The target is CcmA, a cell shape determination protein from Gammaproteobacteria.

Target sequence: MSIEHGKIEGDIEITSEFKMHGMFTGNVTVKQGGHLILHGMAAKSLTVEPGAVVEVPGMVTGNVVNNGGTLHIAGTVSGQVIENSGETNISENAALG

The binder is an antibody Fv, numbered sequentially along each chain.

Starting sequences: VH: QVQLQESGAELMKPGASVKLSCKTSGYTFTDFFMEWLKQRPGHGLEWVGEIFPGDGEAKYNEKFKGRATFTADTSSNMAYMQLSSLTTEDSAIYYCAREDIDANGSLAYWGQGTSVTVSS VL: DIVMTQSPSSLSVSAGEKVTLSCKSSQSLLDSLFGLKYLAWYQQKPGQAPKLLIYGASTRYSGVPDRFTGSGSGTDFTLTISSVQAEDLAVYYCQNSYGDTFTFGAGTKLELK

Co-folded model of the target and the binder:
């Protein structure tokens, strides 16, 4: 399976390739080995750990925290983008809170 | 309320190209995938593909790859499907549709459909 | 692609009868990680766009009468109409949304005698 279209309830940890068209209702943590492509929405916060790759063409309602991974934001973040370590790239067209 | 308004009926000749439109309202156009579907008389529904208007990423059913092209105009909230090299097998009703995340990503919102007739 | 097989292809019944429509998928539509069932049912009346009836195999969409019941798991799914009414004349489609493709069954046409 490569694409989730629906709502995933609760906090989740991602450790592999995951394409999200729907919505995470809880906090999302992407760990080493994880590759999240979020076209949909994260209703709370999104955390990127070392060795993770995260692309956000969609929306995060909470904060996005990069703790050592590779993060690309092209969509919307309503909270803060917190760049503790790692690589964070924010597109010129991104909408930040 | 979510509304999808499709363009009017098209009469086409084999070998031509057609461009269908889907005007959206009642939601943030750039936040949801737009799905395109084909329905031939007597043949049910077939997924043509999808586009994410926020970044223009599109995915096509292999049967239509190379002939179908999706675009989106975010300034007018319009999605488009162009289908080239038409044959009589492309005669169908074409729908735009949107997923409802609260319904497990099922297609809850549909345009009224655009009839395309290809005749020699 | 996941092949969706519906039976019967058509069905003629009297008002008030109970009908059962079958949908079978070539692969399981149950996601073991999240426990979700990626099966939906649609109703299409003549001259209209499809209308979502059931999602998640068994959950009725808003406004759908409770005479419509979805059931099943894995590869075998059923739509039951407990007492068919005249307004139920339509073609019924099942659809999978598992993975990155959407595929539909060929439909079951419901006619009234």
């Amino acid at each position: 399976m490569s694409i989730e279209h629906g709502k995933i309830e609760g906090d989740i940890e991602i450790t592999s390739e995951f394409k999200m068209h729907g919505m995470f209702t809880g906090n999302v943590t992407v760990k080493q080995g994880g590759h999240l492509i979020l076209h949909g929405m994260a209703a709370k916060s999104l955390t990127v750990e070392p060795g993770a790759v995260v692309e956000v063409p969609g929306m995060v309602t909470g904060n996005v925290v990069n703790n050592g991974g590779t993060l690309h934001i092209a969509g919307t973040v309503s909270g803060q983008v917190i760049e503790n370590s790692g690589e964070t790239n924010i597109s010129e067209n991104a909408a930040l809170g | 309320q979510v509304q999808l308004q499709e363009s009017g009926a098209e009469l086409m000749k084999p070998g031509a190209s057609v461009k269908l439109s889907c005007k959206t309202s009642g939601y943030t156009f750039t936040d949801f995938f737009m799905e395109w579907l084909k329905q031939r008389p007597g043949h049910g529904l077939e997924w043509v593909g999808e586009i994410f208007p926020g970044d223009g990423e599109a995915k096509y059913n292999e049967k239509f790859k190379g002939r179908a092209t999706f675009t989106a105009d975010t300034s007018s909230n319009m999605a488009y499907m162009q289908l080239s090299s038409l044959t009589t097998e492309d005669s169908a009703i074409y729908y735009c549709a949107r997923e409802d995340i609260d319904a497990n990503g099922s297609l809850a919102y549909w345009g009224q459909g655009t009839s395309v007739t290809v005749s020699s | 692609d996941i092949v969706m097989t519906q039976s019967p292809s058509s069905l003629s019944v009297s008002a008030g009868e109970k009908v059962t429509l079958s949908c079978k998928s070539s692969q399981s539509l149950l996601d073991s990680l999240f426990g979700l069932k990626y099966l939906a049912w649609y109703q299409q009346k003549p001259g209209q766009a499809p209308k979502l009836l059931i999602y998640g195999a068994s959950t009725r969409y808003s406004g759908v009468p409770d005479r419509f019941t979805g059931s099943g798991s894995g590869t075998d799914f059923t739509l039951t109409i407990s007492s068919v009414q005249a307004e139920d004349l339509a073609v019924y489609y099942c659809q999978n949304s598992y993975g990155d493709t959407f595929t539909f069954g060929a439909g079951t046409k419901l006619e009234l005698k």

The site combines the target's N-terminal stretch, including Glu4, His5 and Lys7, with strand residues Ile12 and Phe18 and loops around His21, His39, Pro57 and Thr76. All structures and binding changes here come from computation, not measurement. Each trial makes replacements in the best design so far, called the reference.

## Trial 1: Light-chain 99

Where light-chain glycine 99 changes to isoleucine, predicted affinity falls sharply. Gly99 makes a backbone hydrogen bond to target His5, whereas the variant cannot be placed reliably on the target. Crowding by the bulky side chain is a possible cause.

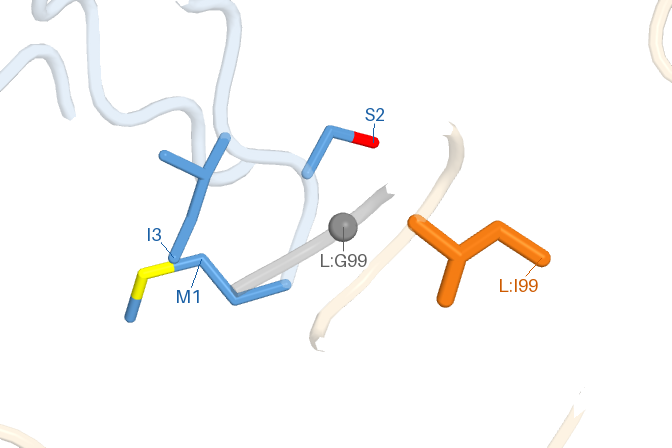
Light-chain glycine 99 to isoleucine, with the old residue gray, the new orange, and target Met1, Ser2 and Ile3 blue. These views use one predicted model apiece and draw its polar contacts as dashes; the text follows the consensus of the predictions, so the two can differ.

## Trial 2: Heavy-chain 54

The predicted outcome for heavy-chain glycine 54 to arginine is a gain over the reference. Glycine has no lasting contact, but arginine hydrogen-bonds to the backbone of target Pro57. Its length probably brings a donor within reach of that carbonyl. This design becomes the reference.

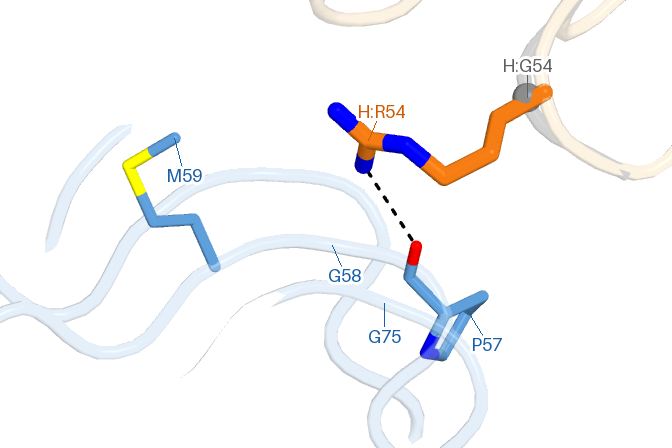
Heavy-chain glycine 54 to arginine, with target Pro57, Gly58, Met59 and Gly75.

## Trial 3: Heavy-chain 50

Modelled binding with heavy-chain glutamate 50 to proline worsens. A faint contact with target His21 disappears, and light-chain Asp31 now lies near the like-charged target Glu4. Proline may distort the backbone supporting the binding loop.

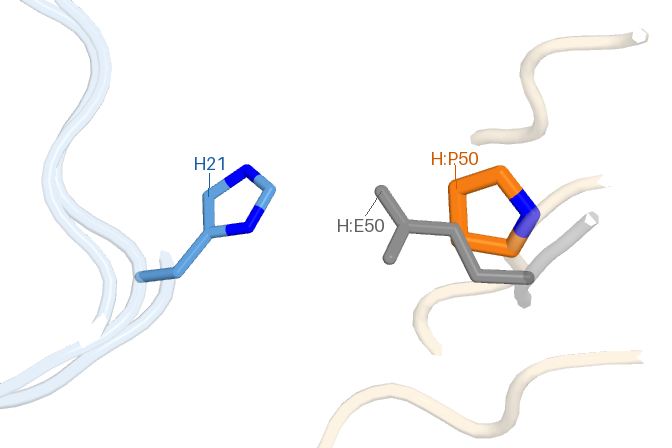
Heavy-chain glutamate 50 to proline, with target His21.

## Trial 4: Heavy-chain 52 and 102

Once heavy-chain phenylalanine 52 to isoleucine and aspartate 102 to tyrosine are introduced, the predicted interaction weakens greatly. They remove a ring resting on target His39 and a charge paired with target Lys7. No dependable complex emerges, and either loss could be responsible.

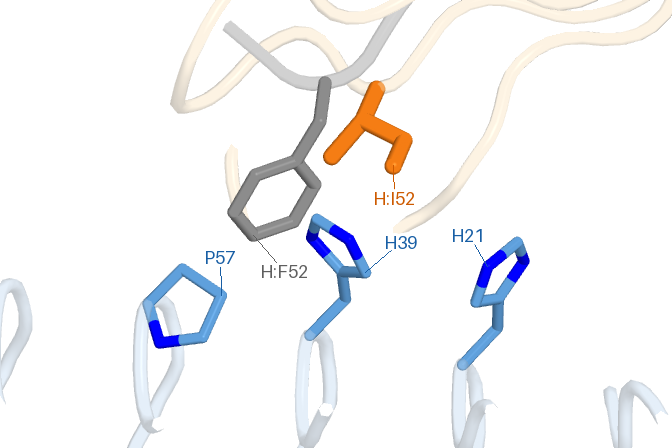
Heavy-chain phenylalanine 52 to isoleucine, with target His21, His39 and Pro57.

## Trial 5: Heavy-chain 33 and 54

Where heavy-chain phenylalanine 33 changes to leucine and arginine 54 to alanine, expected affinity drops steeply. Phe33 lies against target His21 and His39, and Arg54 bonds to target Pro57. The new geometry is uncertain, but leucine lacks the flat ring and alanine the long donor.

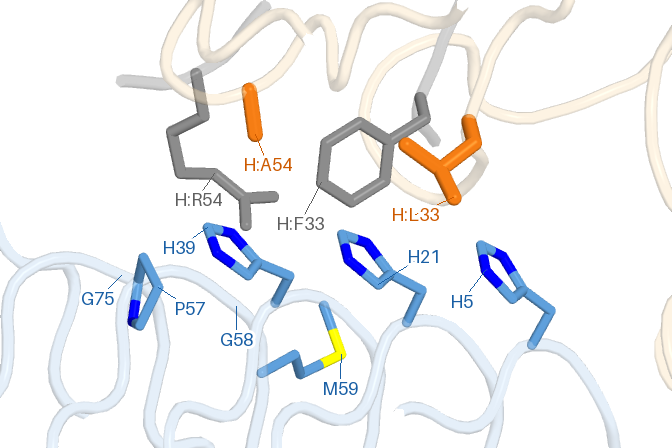
Heavy-chain phenylalanine 33 to leucine and arginine 54 to alanine, with target His21, His39 and Pro57.

## Trial 6: Heavy-chain 52 and 99, light-chain 32

The computed outcome for heavy-chain phenylalanine 52 to tyrosine and glutamate 99 to lysine, with light-chain serine 32 to aspartate, is a gain. All three enter the reference.

Tyr52 keeps the ring contact with target His39 and extends it to Pro57 and Gly58. Lys99, like the glutamate, touches and hydrogen-bonds to target His5, whose ring can donate or accept. Light-chain position 32 stays out of steady contact. Elsewhere, heavy-chain Arg54 gains a hydrogen bond to target Thr76, heavy-chain Glu57 meets target His39, and heavy-chain Ile101 bonds backbone to backbone with target Lys7. The fit seems broadly closer, though no single replacement can be credited.

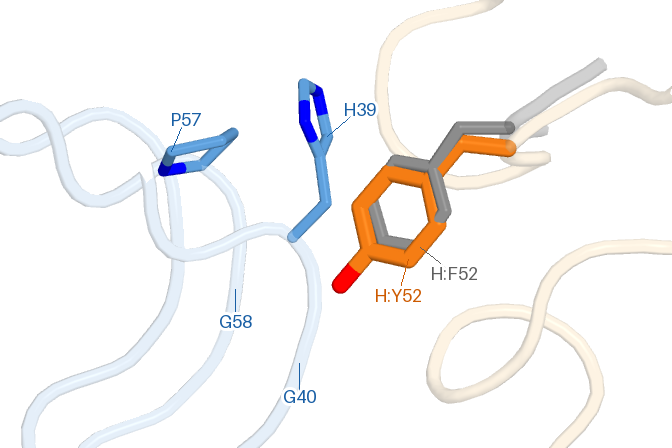
Heavy-chain phenylalanine 52 to tyrosine, with target His39, Pro57 and Gly58.

## Trial 7: Light-chain 100

Predicted binding with light-chain aspartate 100 to serine worsens greatly. Aspartate rests against target Ile3, which serine only grazes. That change hardly explains so large a loss, so the missing charge may also matter.

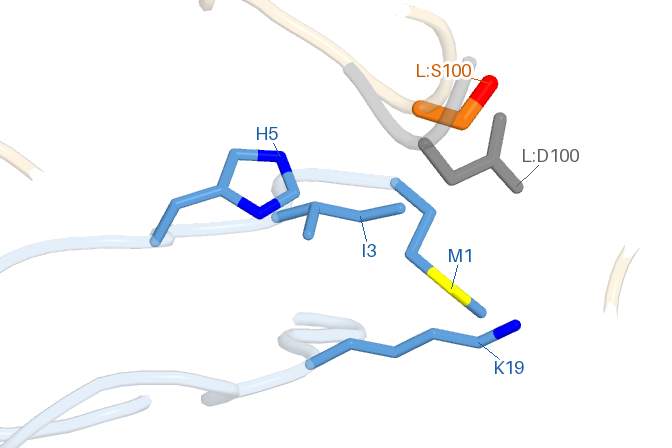
Light-chain aspartate 100 to serine, with target Ile3, His5 and Lys19.

## Trial 8: Heavy-chain 54, light-chain 36

Once heavy-chain arginine 54 to leucine and light-chain leucine 36 to proline are introduced, the modelled interaction weakens severely, leaving no trustworthy arrangement. Leucine cannot supply arginine's hydrogen bonds to target Pro57 and Thr76. Light-chain Leu36 only brushes target Glu4 and Ile8, but proline could reshape its loop.

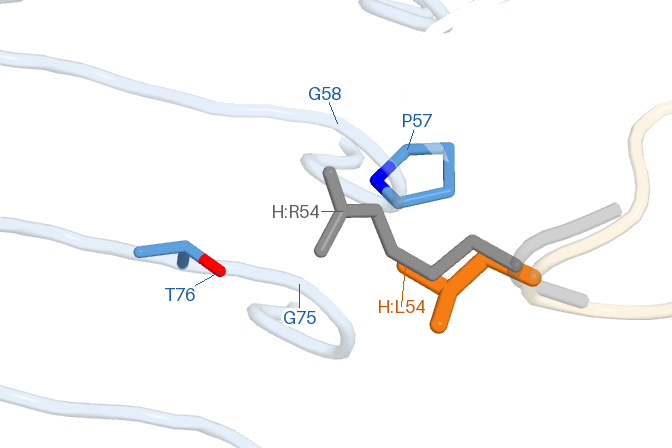
Heavy-chain arginine 54 to leucine, with target Pro57 and Thr76.

## Trial 9: Heavy-chain 57, light-chain 97 and 99

Where heavy-chain glutamate 57 changes to leucine, light-chain serine 97 to glycine and light-chain glycine 99 to tyrosine, predicted affinity plunges. In the reference, Glu57 contacts target His39, while Ser97 skims target His5 and Gly99 bonds to it. The variant's placement is unresolved. Bulk at 99 is again a suspect, though not isolated here.

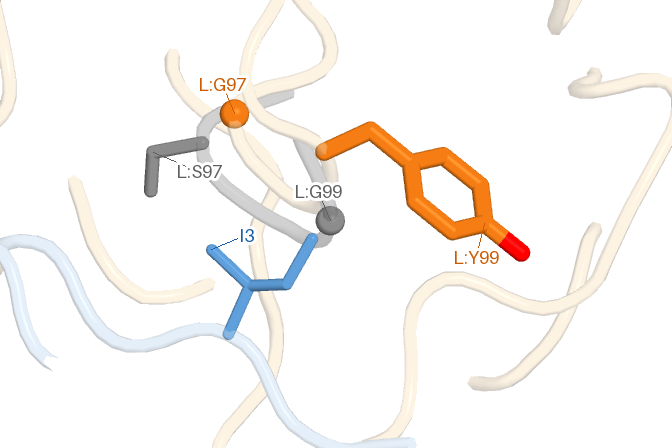
Light-chain glycine 99 to tyrosine and serine 97 to glycine, with target Ile3.

## Trial 10: Heavy-chain 101 and 102

The expected outcome for heavy-chain isoleucine 101 to leucine and aspartate 102 to threonine is a large loss. Ile101 fits against target Gly6, Gly22 and Met23, and both original residues hold target Lys7, by backbone bond and salt bridge respectively. Without a reliable structure, altered shape and lost charge both remain plausible causes.

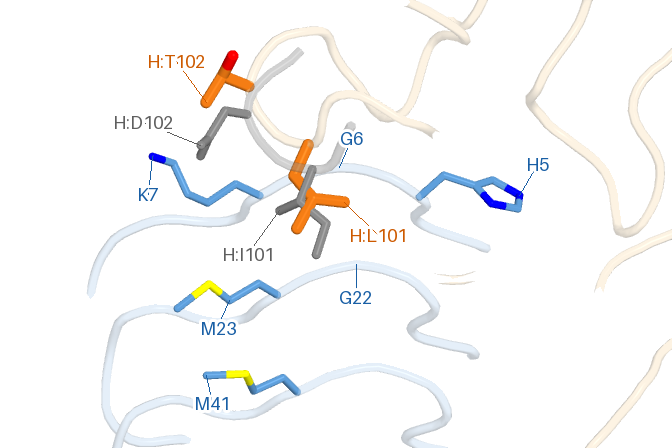
Heavy-chain isoleucine 101 to leucine and aspartate 102 to threonine, with target Gly6, Lys7, Gly22 and Met23.

## Trial 11: Heavy-chain 105

Computed binding with heavy-chain glycine 105 to serine worsens drastically, and no convincing complex forms. Glycine's light contact with target His5 and Gly6 does not explain this. Perhaps the loop needs its small size or unusual backbone angles.

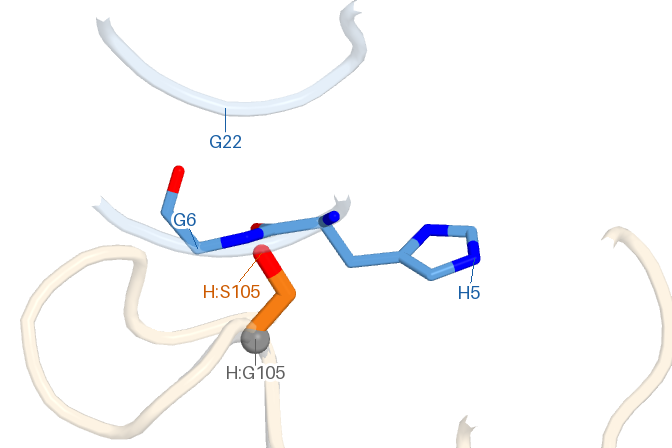
Heavy-chain glycine 105 to serine, overlaid on the earlier design's pose, with target His5, Gly6 and Gly22.

## Trial 12: Heavy-chain 32 and 55, light-chain 38

Once heavy-chain phenylalanine 32 to glutamate, heavy-chain aspartate 55 to threonine and light-chain tyrosine 38 to histidine are introduced, the predicted interaction weakens. Position 32 releases target Met41, and 55 trades its hydrogen bond to target His39 for a glancing contact with target Pro57. His38 still bonds to target Glu4 but loses tyrosine's packing. New hydrogen bonds from heavy-chain Tyr52 and Glu57 to target His39 apparently cannot compensate.

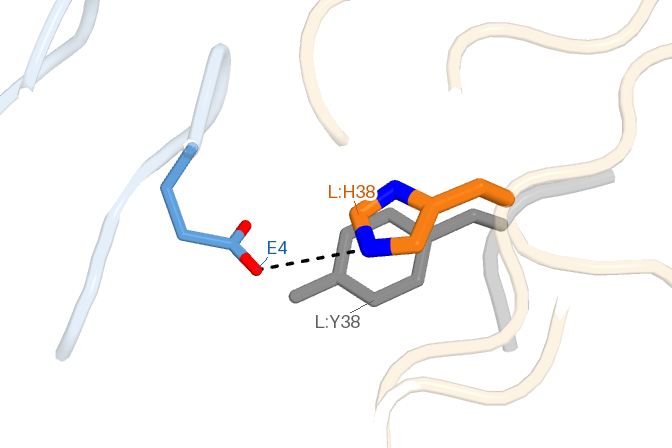
Light-chain tyrosine 38 to histidine, with target Glu4.

## Trial 13: Heavy-chain 32 and 54, light-chain 99

Where heavy-chain phenylalanine 32 changes to tryptophan, heavy-chain arginine 54 to serine and light-chain glycine 99 to aspartate, modelled affinity falls far. Contacts with target Met41, Pro57, Thr76 and His5 are all at stake. Serine is probably too short to replace arginine, but the uncertain structure leaves the cause open.

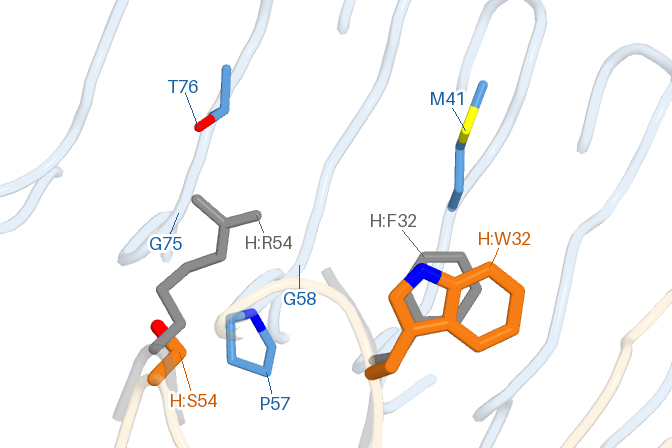
Heavy-chain arginine 54 to serine and phenylalanine 32 to tryptophan, with target Met41, Pro57 and Thr76.

## Trial 14: Light-chain 33 and 36

The predicted outcome for light-chain leucine 33 to glutamine and leucine 36 to arginine is a gain, and both join the reference. Leu36 scarcely reaches the target, whereas Arg36 forms a salt bridge with target Glu4 and a hydrogen bond to the target Lys7 backbone. Gln33 newly brushes target Ile12 and Phe18. Charge pairing is a plausible explanation, although neither replacement is tested alone.

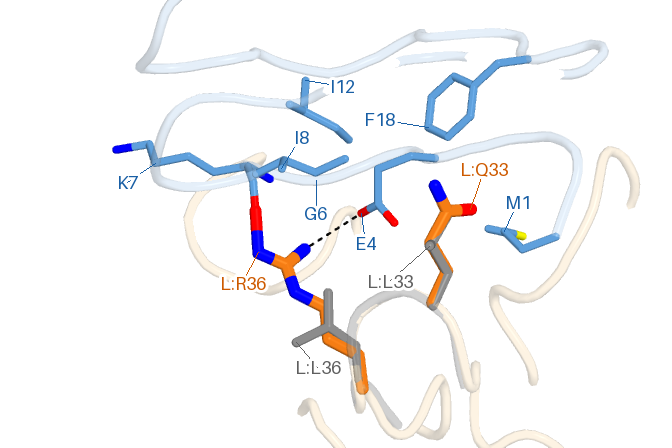
Light-chain leucine 36 to arginine and leucine 33 to glutamine, with target Glu4, Lys7, Ile12 and Phe18.

## Trial 15: Heavy-chain 101

Expected binding with heavy-chain isoleucine 101 to proline worsens. Proline retains the backbone bond to target Lys7 and contact with target Gly6 and Gly22, but misses target Met23. Isoleucine's hydrophobic reach therefore seems useful.

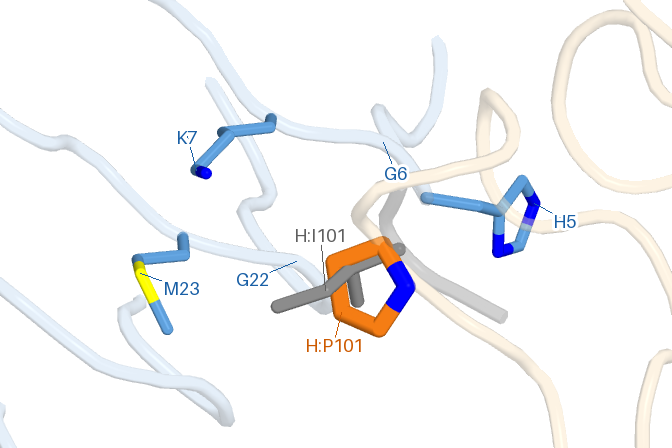
Heavy-chain isoleucine 101 to proline, with target Gly6, Lys7, Gly22 and Met23.

## Trial 16: Heavy-chain 33, light-chain 100 and 102

Once heavy-chain phenylalanine 33 to proline, light-chain aspartate 100 to glutamate and light-chain phenylalanine 102 to glycine are introduced, the computed interaction weakens greatly. The two rings' contacts with target His21, His39 and His5 vanish. Heavy-chain Asp55 and Glu57 also lose target His39, and heavy-chain Tyr52 loses target Gly58. Glu100 keeps target Ile3 and adds a salt bridge to target Lys19, while light-chain Gln33 settles against target Phe18, but the losses apparently dominate.

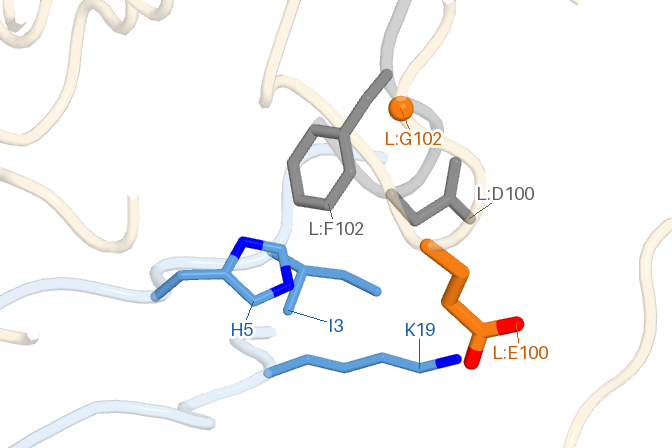
Light-chain aspartate 100 to glutamate and phenylalanine 102 to glycine, with target Ile3, His5 and Lys19.

## Trial 17: Heavy-chain 104, light-chain 38

Where heavy-chain asparagine 104 changes to glycine and light-chain tyrosine 38 to lysine, predicted affinity climbs, and both are carried forward. Position 104 still only skims target His5 and Gly6. Lys38 exchanges tyrosine's hydrogen bond and packing for a salt bridge with target Glu4. This pairing, or glycine's flexibility, may offset two apparent costs: light-chain Asp31 nears the same target acid, and light-chain Asp100 stops packing against target Ile3.

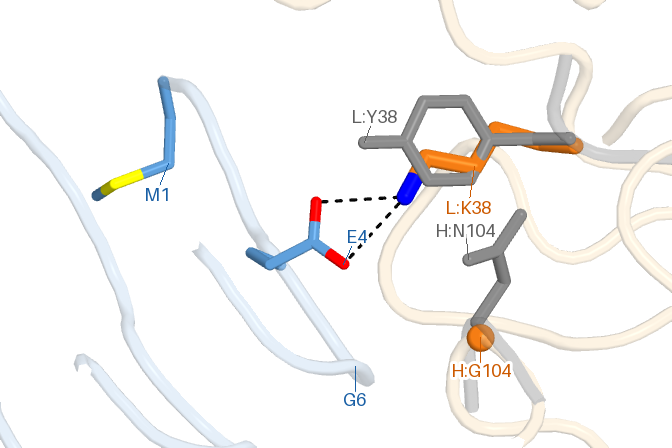
Light-chain tyrosine 38 to lysine and heavy-chain asparagine 104 to glycine, with target Met1, Glu4 and Gly6.

## Trial 18: Light-chain 99

The modelled outcome for light-chain glycine 99 to threonine is roughly a wash, so the reference stands. The backbone bond to target His5 survives. Glycine is thus not essential here, perhaps because threonine is small and uncharged, or because the surrounding design has changed.

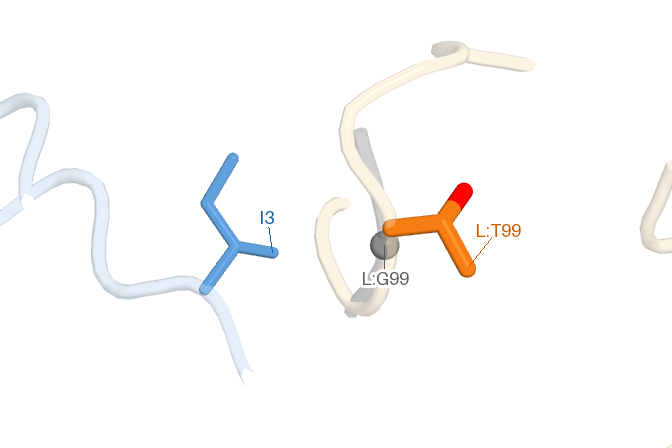
Light-chain glycine 99 to threonine, with target Ile3.

## What the predictions favor

The best design comes from trial 17 and is predicted to bind far better than the start. It carries heavy-chain Tyr52, Arg54, Lys99 and Gly104, with light-chain Asp32, Gln33, Arg36 and Lys38.

Final sequences: VH: QVQLQESGAELMKPGASVKLSCKTSGYTFTDFFMEWLKQRPGHGLEWVGEIYPRDGEAKYNEKFKGRATFTADTSSNMAYMQLSSLTTEDSAIYYCARKDIDAGGSLAYWGQGTSVTVSS VL: DIVMTQSPSSLSVSAGEKVTLSCKSSQSLLDDQFGRKKLAWYQQKPGQAPKLLIYGASTRYSGVPDRFTGSGSGTDFTLTISSVQAEDLAVYYCQNSYGDTFTFGAGTKLELK

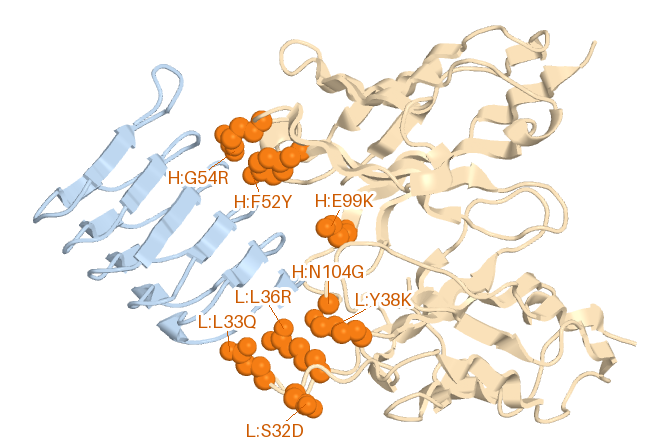
The final complex, with the target pale blue, the binder pale orange and side chains differing from the start as orange spheres.

The predictions favor aromatic rings against the target's histidines, at heavy-chain 33 and 52 and light-chain 102, supported by hydrogen bonds from heavy-chain 55 and 99. Hydrophobic packing comes from heavy-chain Ile101 on target Met23 and from light-chain Phe34, never varied, on target Ile8, Ile12 and Phe18.

They also favor complementary charges: positive side chains at light-chain 36 and 38 for target Glu4, and aspartates at heavy-chain 102 and light-chain 100, which pair with target Lys7 and Lys19 in the final model. Heavy-chain 54 suits a long donor such as arginine, reaching target Pro57 and Thr76.

The predictions discourage stripping the rings or those acids, enlarging heavy-chain Gly105, or putting a bulky residue at light-chain 99. Every variant that introduces a proline is also expected to bind worse.